Tuning a minibinder against a bacterial cytosine methyltransferase

Let us begin with a phenylalanine on a strand of our target, a bacterial cytosine methyltransferase. It belongs to a hydrophobic patch flanked by basic residues, and our 65-residue binder lays two helices across that patch. Every structure and every effect on binding here comes from computation, not experiment.

The target: MPLRLNNRVALKLRRRELRSSLTPAEARLWTALQHRKLEGRKFRRQHSFGQFVLDFYCPSEKLAIELDGAAHDSEQADAADRRRDGFLASAGIRVVRYENRAVMGNLEGVLQHIRGYFGS

The starting binder: NDEKEELEYEIEFLKESIKNLEKNLKKLEKNAKSEDDYDFIAFMKVNIAAAKKQLRMLRKKLKKL

Modelled complex:
Amino acid sequence: MPLRLNNRVALKLRRRELRSSLTPAEARLWTALQHRKLEGRKFRRQHSFGQFVLDFYCPSEKLAIELDGAAHDSEQADAADRRRDGFLASAGIRVVRYENRAVMGNLEGVLQHIRGYFGS
Amino acid sequence: NDEKEELEYEIEFLKESIKNLEKNLKKLEKNAKSEDDYDFIAFMKVNIAAAKKQLRMLRKKLKKL
């Protein structure tokens, strides 16, 4: 087993595992999604699928929602996201990303965009 | 009740997802030519195994409900 770890990835995963509460953007979006509030759809927080953890996931719509502070991500993280998205797409899961600032500043726009993925 | 229904739905989703993943893995293995292809195949295999382990864990959890 290699001893070297990507410190940024390891720290990000550790912060998620240690958190008992959501970030401000996660909390704001979760308030709108919980209890089937968005058109009756059930969402889960921190949904694991294999080795991946998705910020929010709607099983009935096969829709994963990721909140992304993209200003801090690297090009290596983008490549890893593409490989993960390919795996998830092969499983039938769509991933949609929103920036934290969009959730904080335009929640209704984010919710309307999310609704656009719902089947009737 | 919601917890049980959610587990049953999640289990069915994982079963269907793993079926799709294994079908797509077979296509990749048949058509693989480049080192990138073989690297992605290995990535797929590791993550399919993780998904199968997750499915077993959820089935056990459902039986306890």
């Amino acid at each position: 087993m290699p001893l070297r770890l990507n410190n940024r990835v390891a720290l990000k995963l550790r912060r998620r595992e240690l958190r008992s509460s959501l970030t401000p953007a996660e909390a704001r979006l979760w308030t709108a999604l919980q209890h089937r509030k968005l058109e009756g759809r059930k969402f889960r927080r921190q949904h694991s699928f294999g080795q991946f953890v998705l910020d929010f996931y709607c099983p009935s719509e096969k829709l994963a929602i990721e909140l992304d502070g993209a200003a801090h991500d690297s090009e290596q993280a983008d490549a890893a996201d593409r490989r993960r998205d390919g795996f998830l797409a092969s499983a039938g899961i769509r991933v949609v990303r929103y920036e934290n600032r969009a959730v904080m500043g335009n929640l209704e726009g984010v919710l309307q965009h999310i609704r656009g993925y719902f089947g009737s | 009740n919601d917890e049980k229904e959610e587990l049953e739905y999640e289990i069915e989703f994982l079963k269907e997802s793993i079926k799709n993943l294994e079908k797509n893995l077979k296509k990749l293995e048949k058509n693989a030519k480049s080192e990138d292809d073989y690297d992605f195949i290995a990535f797929m295999k590791v993550n399919i195994a993780a998904a199968k382990k997750q499915l077993r864990m959820l089935r056990k959890k459902l039986k306890k409900l």

That phenylalanine is the target's Phe49, with Phe52 and Phe87 nearby. Each round makes replacements in the parent, our best binder so far.

Round 1. We change Glu6 to Asp, Phe13 to Met and Phe40 to Met, and the result scores below the parent. On the first helix, Asp6 trades the target's Arg44 for Arg36, while Met13 reaches the target's Pro59 but gives up Tyr57, Lys62 and Ile93. On the second, Met40 exchanges the target's Gly86 for Phe87. We cannot apportion the blame.

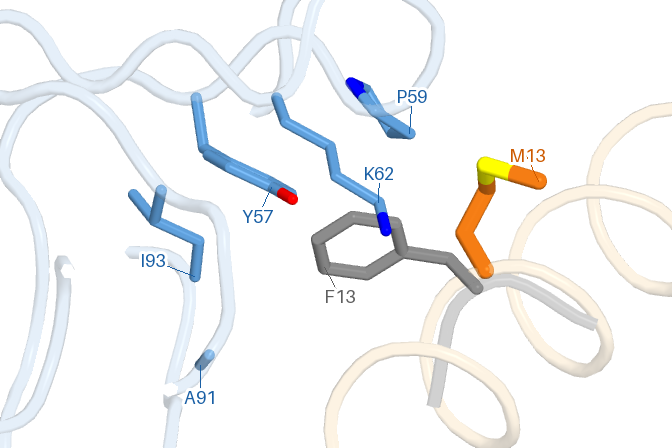
Phe13 to Met near target Tyr57, Pro59, Lys62 and Ile93, with the old side chain gray, the new one orange and target residues blue. These views use one predicted model apiece and draw its polar contacts as dashes; the text counts only contacts that most of the models share.

Round 2. Asn24 to Tyr, on the first helix, scores far below the parent. The asparagine hydrogen-bonds to the backbone of target Ser90; with tyrosine, no reliable complex emerges. The ring may be too bulky for this spot.

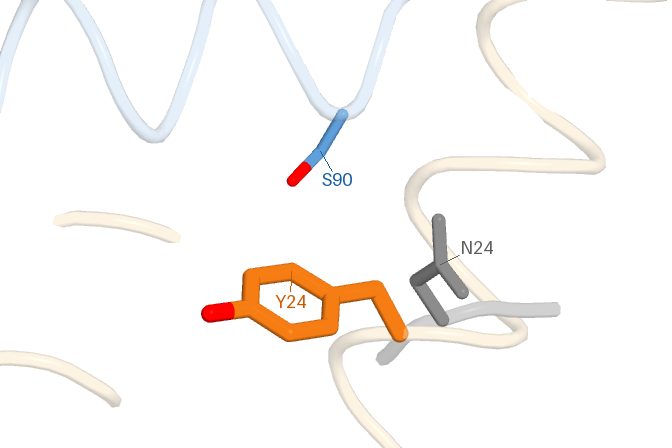
Asn24 to Tyr beside target Ser90.

Round 3. Glu6 to Asp, now alone, is predicted to be harmful. Both acids form salt bridges with the target's loop residues Lys42 and Arg44, so the contacts leave the loss unexplained. Perhaps the shorter side chain reaches them less comfortably.

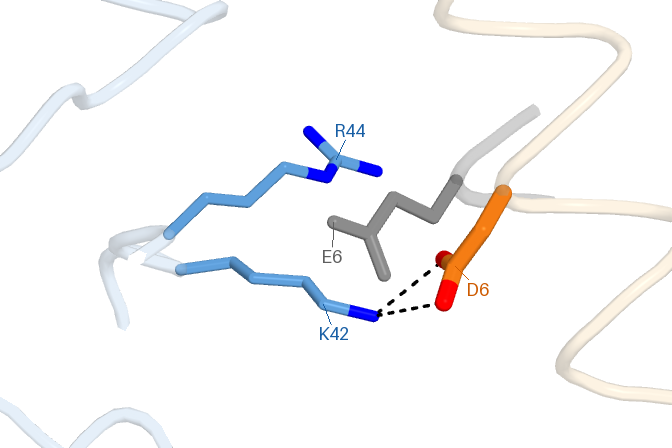
Glu6 to Asp with target Lys42 and Arg44.

Round 4. Phe43 to Leu, on the second helix, is predicted to be very harmful. The parent's ring rests against the target's Phe52, Arg83 and Phe87, whereas the variant cannot be placed with confidence. Leucine is hydrophobic too, but probably lacks the broad, flat face these neighbours favor.

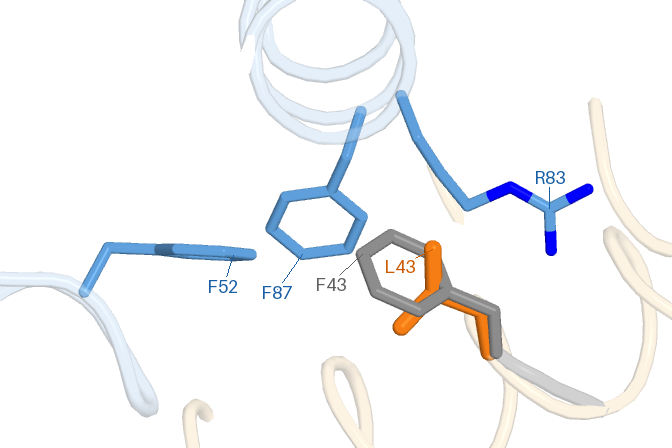
Phe43 to Leu, laid onto the earlier design's pose, with target Phe52, Arg83 and Phe87.

Round 5. Ala51 to Val, also on the second helix, scores above the parent. Alanine only grazes the target's Phe49 and Gly50, while valine nestles against Phe49 and Phe87. Its extra methyl groups seem to fill a hydrophobic gap. We carry Val51 forward.

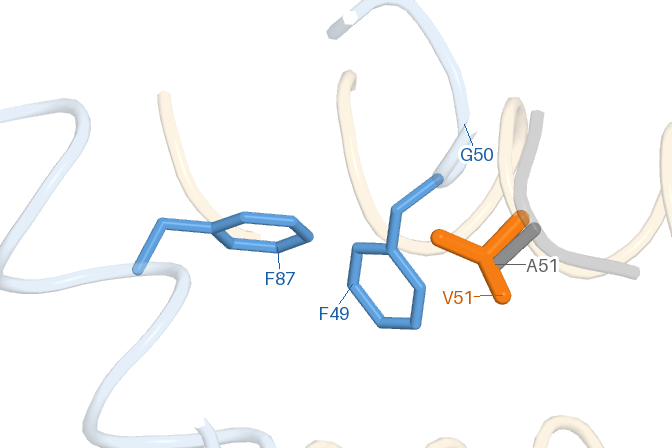
Ala51 to Val among target Phe49, Gly50 and Phe87.

Round 6. Leu14 to Lys, on the first helix, is predicted to be helpful and enters the parent. Both side chains lie against target Phe49, which lysine can do with its hydrocarbon stem. Elsewhere, binder Asn47 gains a hydrogen bond to the backbone of target Gln51, while binder Val51 loses target Phe87. The source of the gain is unclear.

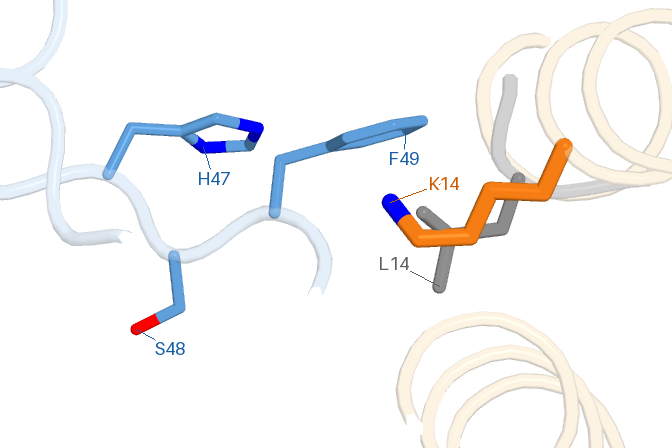
Leu14 to Lys beside target His47, Ser48 and Phe49.

Round 7. Together, Glu10 to Asp, Phe13 to Met and Val51 to Phe score far below the parent, and no dependable pose remains. Previously, Glu10 pairs with target Arg44, Phe13 covers target Lys62, Gly92 and Ile93, and Val51 meets target Phe49. A shortened acid, a lost ring or crowding could each be responsible.

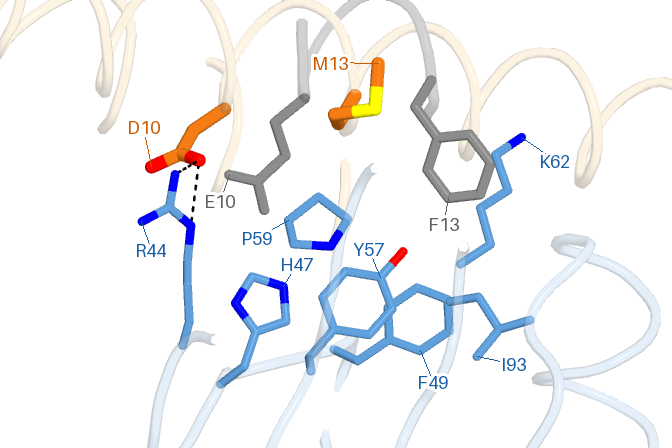
Phe13 to Met and Glu10 to Asp, with target Arg44, His47, Phe49, Tyr57 and Lys62.

Round 8. With Asn47 to Thr, on the second helix, the design falls far below the parent. Threonine still touches the target's Gln51, Phe52 and Phe87, but its hydrogen bond goes to the side chain of Gln51 instead of the backbone. Its branched shape may fit poorly here, and it is not a good helix former.

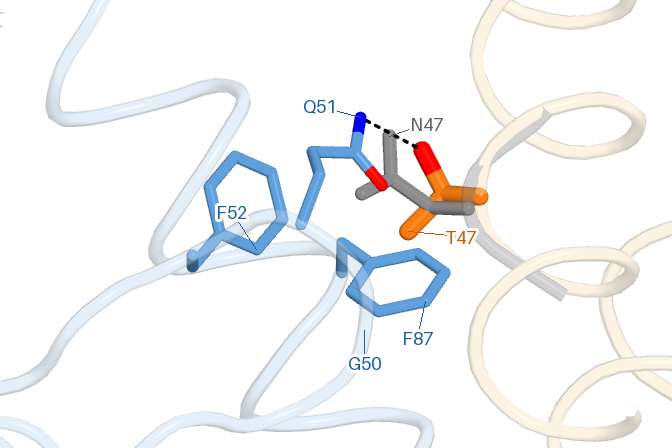
Asn47 to Thr with target Gln51, Phe52 and Phe87.

Round 9. Asn20 to Phe, Asn24 to Leu and Phe43 to Trp are jointly predicted to be very harmful. In the parent, Asn20 brushes target Ser90, Asn24 hydrogen-bonds to it, and Phe43 sits by target Phe52 and Phe87. The variant has no trustworthy placement. Added bulk and a lost polar partner are plausible causes, though none is isolated.

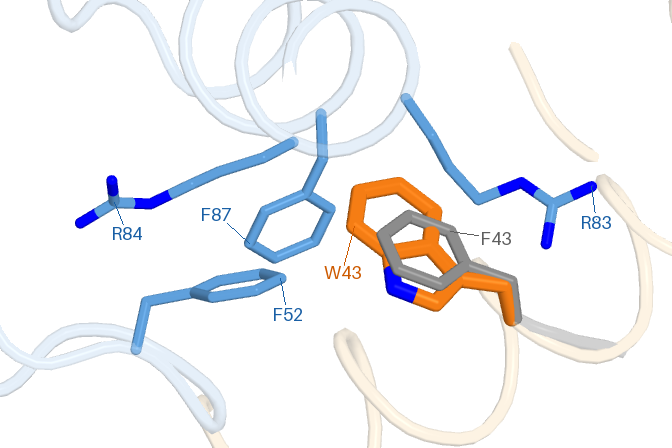
Phe43 to Trp, overlaid on the earlier design's pose, with target Phe52, Arg83, Arg84 and Phe87.

Round 10. Next come Glu6 to Arg, Phe13 to Tyr and Ser17 to Lys, which score far below the parent and leave the pose uncertain. Arg6 puts a positive charge where glutamate pairs with the target's Lys42 and Arg44. Tyr13 adds a hydroxyl near target Ile93, and Lys17 replaces a small residue bonded to the backbone of target Ala91. Repulsion is a reasonable suspect, but all three may contribute.

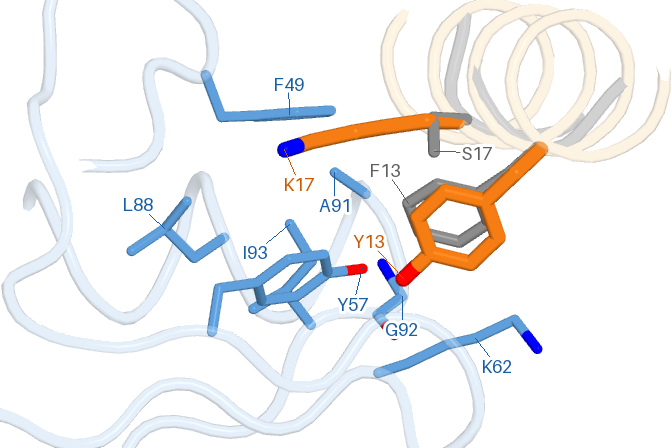
Phe13 to Tyr and Ser17 to Lys, laid onto the earlier design's pose, with target Phe49, Lys62, Ala91 and Ile93.

Round 11. Lys14 to Phe is predicted to be harmful. Like lysine, the new ring contacts target Phe49, but binder Tyr9 loses its hydrogen bonds to the target's Pro59 and Lys62. A rigid ring may nudge the first helix out of place.

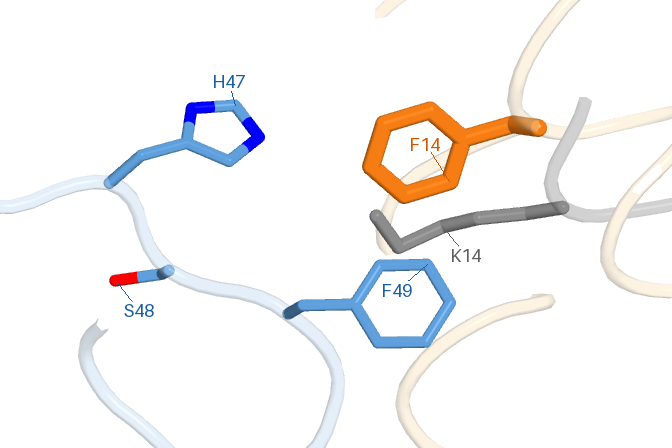
Lys14 to Phe beside target His47, Ser48 and Phe49.

Round 12. Asn47 to Gln lands far below the parent. Glutamine keeps the packing and the backbone hydrogen bond to target Gln51, and even bonds to its side chain. However, binder Asn24 loses its bond to target Ser90, and binder Tyr9 its bond to target Lys62. Alongside the threonine result, this suggests that the site needs asparagine's particular length and shape.

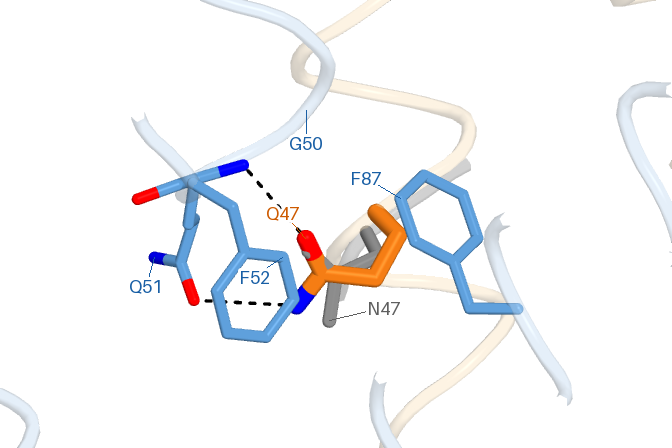
Asn47 to Gln with target Gln51, Phe52 and Phe87.

Round 13. Ser17 to Gln, on the first helix, scores below the parent. Glutamine retains serine's bond to the backbone of target Ala91 and also reaches target Phe49, yet binder Glu6 loses its salt bridge with target Arg44. The longer side chain may gain locally while disturbing contacts farther along the helix.

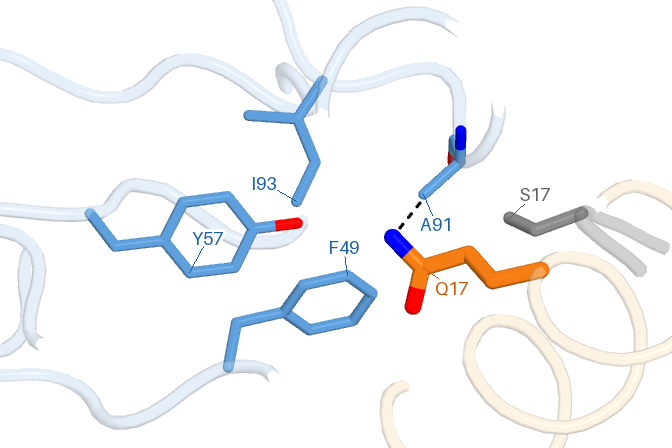
Ser17 to Gln with target Phe49, Tyr57, Ala91 and Ile93.

Round 14. Gln54 to Glu, on the second helix, is predicted to be very harmful. Both residues touch target Phe49 and bond to the backbone of target Gly50, though binder Lys14 now loses Phe49. Glutamate finds no salt bridge, so the cost may lie in partly burying an unpaired charge.

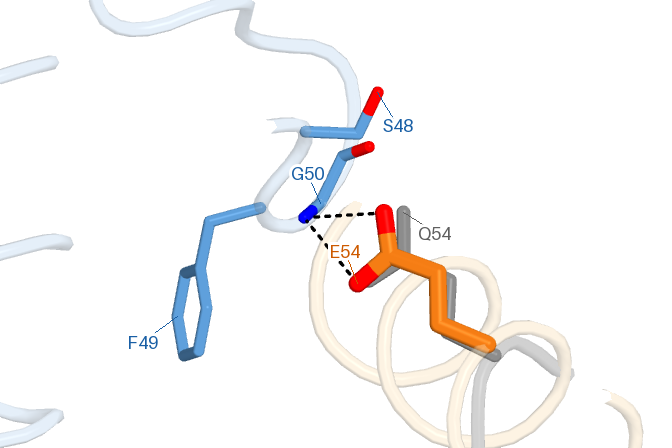
Gln54 to Glu beside target Ser48, Phe49 and Gly50.

Round 15. Val51 to Ile scores far below the parent. Isoleucine extends valine's contact with target Phe49 to Gly50 and Phe87, but binder Asn47 comes away from target Phe52. Since valine also beats alanine, I infer a snug space that one more carbon overfills.

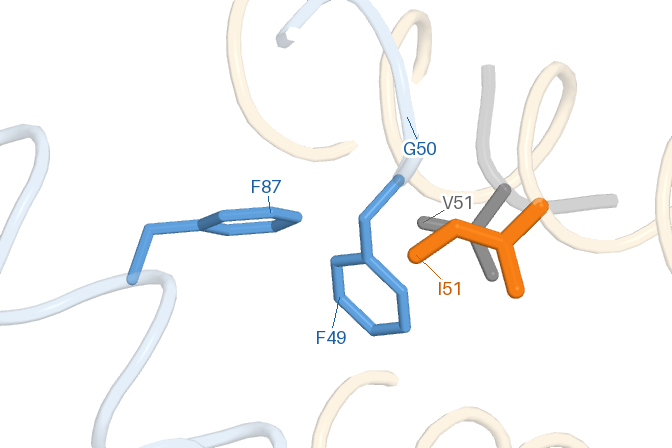
Val51 to Ile among target Phe49, Gly50 and Phe87.

Round 16. Lys14 to Leu, Ser17 to Pro and Lys61 to Arg together score above the parent, and we keep all three. The restored Leu14 stays against target Phe49. Pro17 gives up serine's bond to target Ala91 and presses its compact ring against Phe49, while binder Phe13 shifts toward target Pro59 and Ser60. Position 61, on the second helix, makes no lasting target contact either way. Proline often bends helices and might reseat this one, but no single replacement can claim the gain.

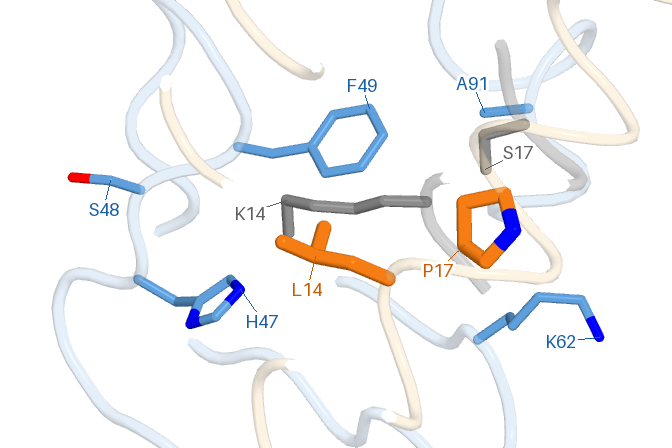
Ser17 to Pro and Lys14 to Leu, with target His47, Phe49, Lys62 and Ala91.

Round 17. Phe40 to Leu is predicted to be harmless, scoring about level with the parent, which we retain. Phenylalanine lies over target Gly86, whereas leucine leans on Arg83 of the same target helix. Either hydrophobic side chain appears adequate here.

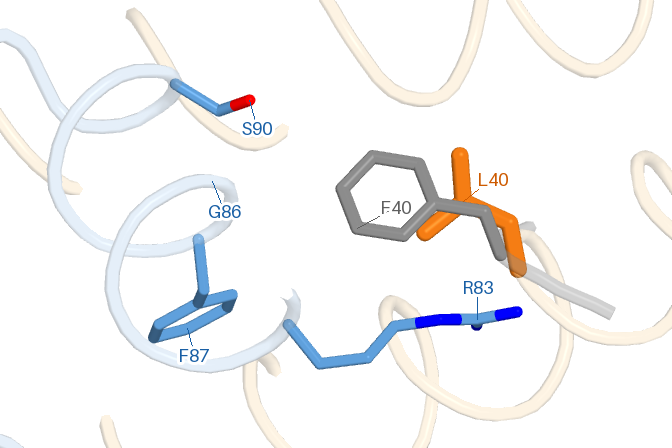
Phe40 to Leu near target Arg83, Gly86, Phe87 and Ser90.

Our best design is therefore the one from round 16. It carries Pro17, Val51 and Arg61, scores far above the start, and has a confidently predicted interface.

Its sequence: NDEKEELEYEIEFLKEPIKNLEKNLKKLEKNAKSEDDYDFIAFMKVNIAAVKKQLRMLRKRLKKL

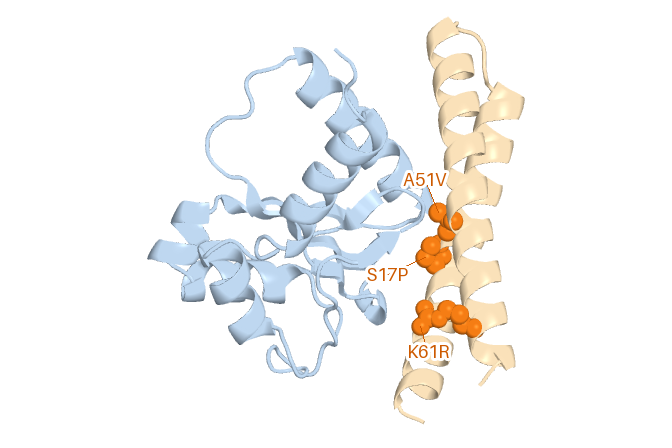
The final complex, with the target pale blue, the binder pale orange and side chains that differ from the start as orange spheres.

So what does this target want? The predictions favor a closely fitted hydrophobic cover for its Phe49, Phe52 and Phe87, supplied by the binder's Leu14, Pro17, Leu21, Phe43 and Val51. Position 43 prefers phenylalanine to leucine, and position 51 prefers valine to both alanine and isoleucine. Position 14 accommodates leucine or lysine, and position 40 phenylalanine or leucine. Proline at 17 is supported only in combination, and Leu21 is never varied.

Around this core, the predictions favor the binder's neutral amides: Asn47 against the target's aromatic rings, Asn24 bonding to target Ser90, and Gln54 bonding to the backbone at target Gly50. The binder's Glu6 and Glu10 supply acids for the target's Lys42 and Arg44.

They argue against a shorter acid at binder position 6, a negative charge at 54, threonine or glutamine at 47, and extra bulk such as Phe14, Gln17 or Tyr24. At this site, a side chain that touches more of the target does not necessarily improve predicted binding.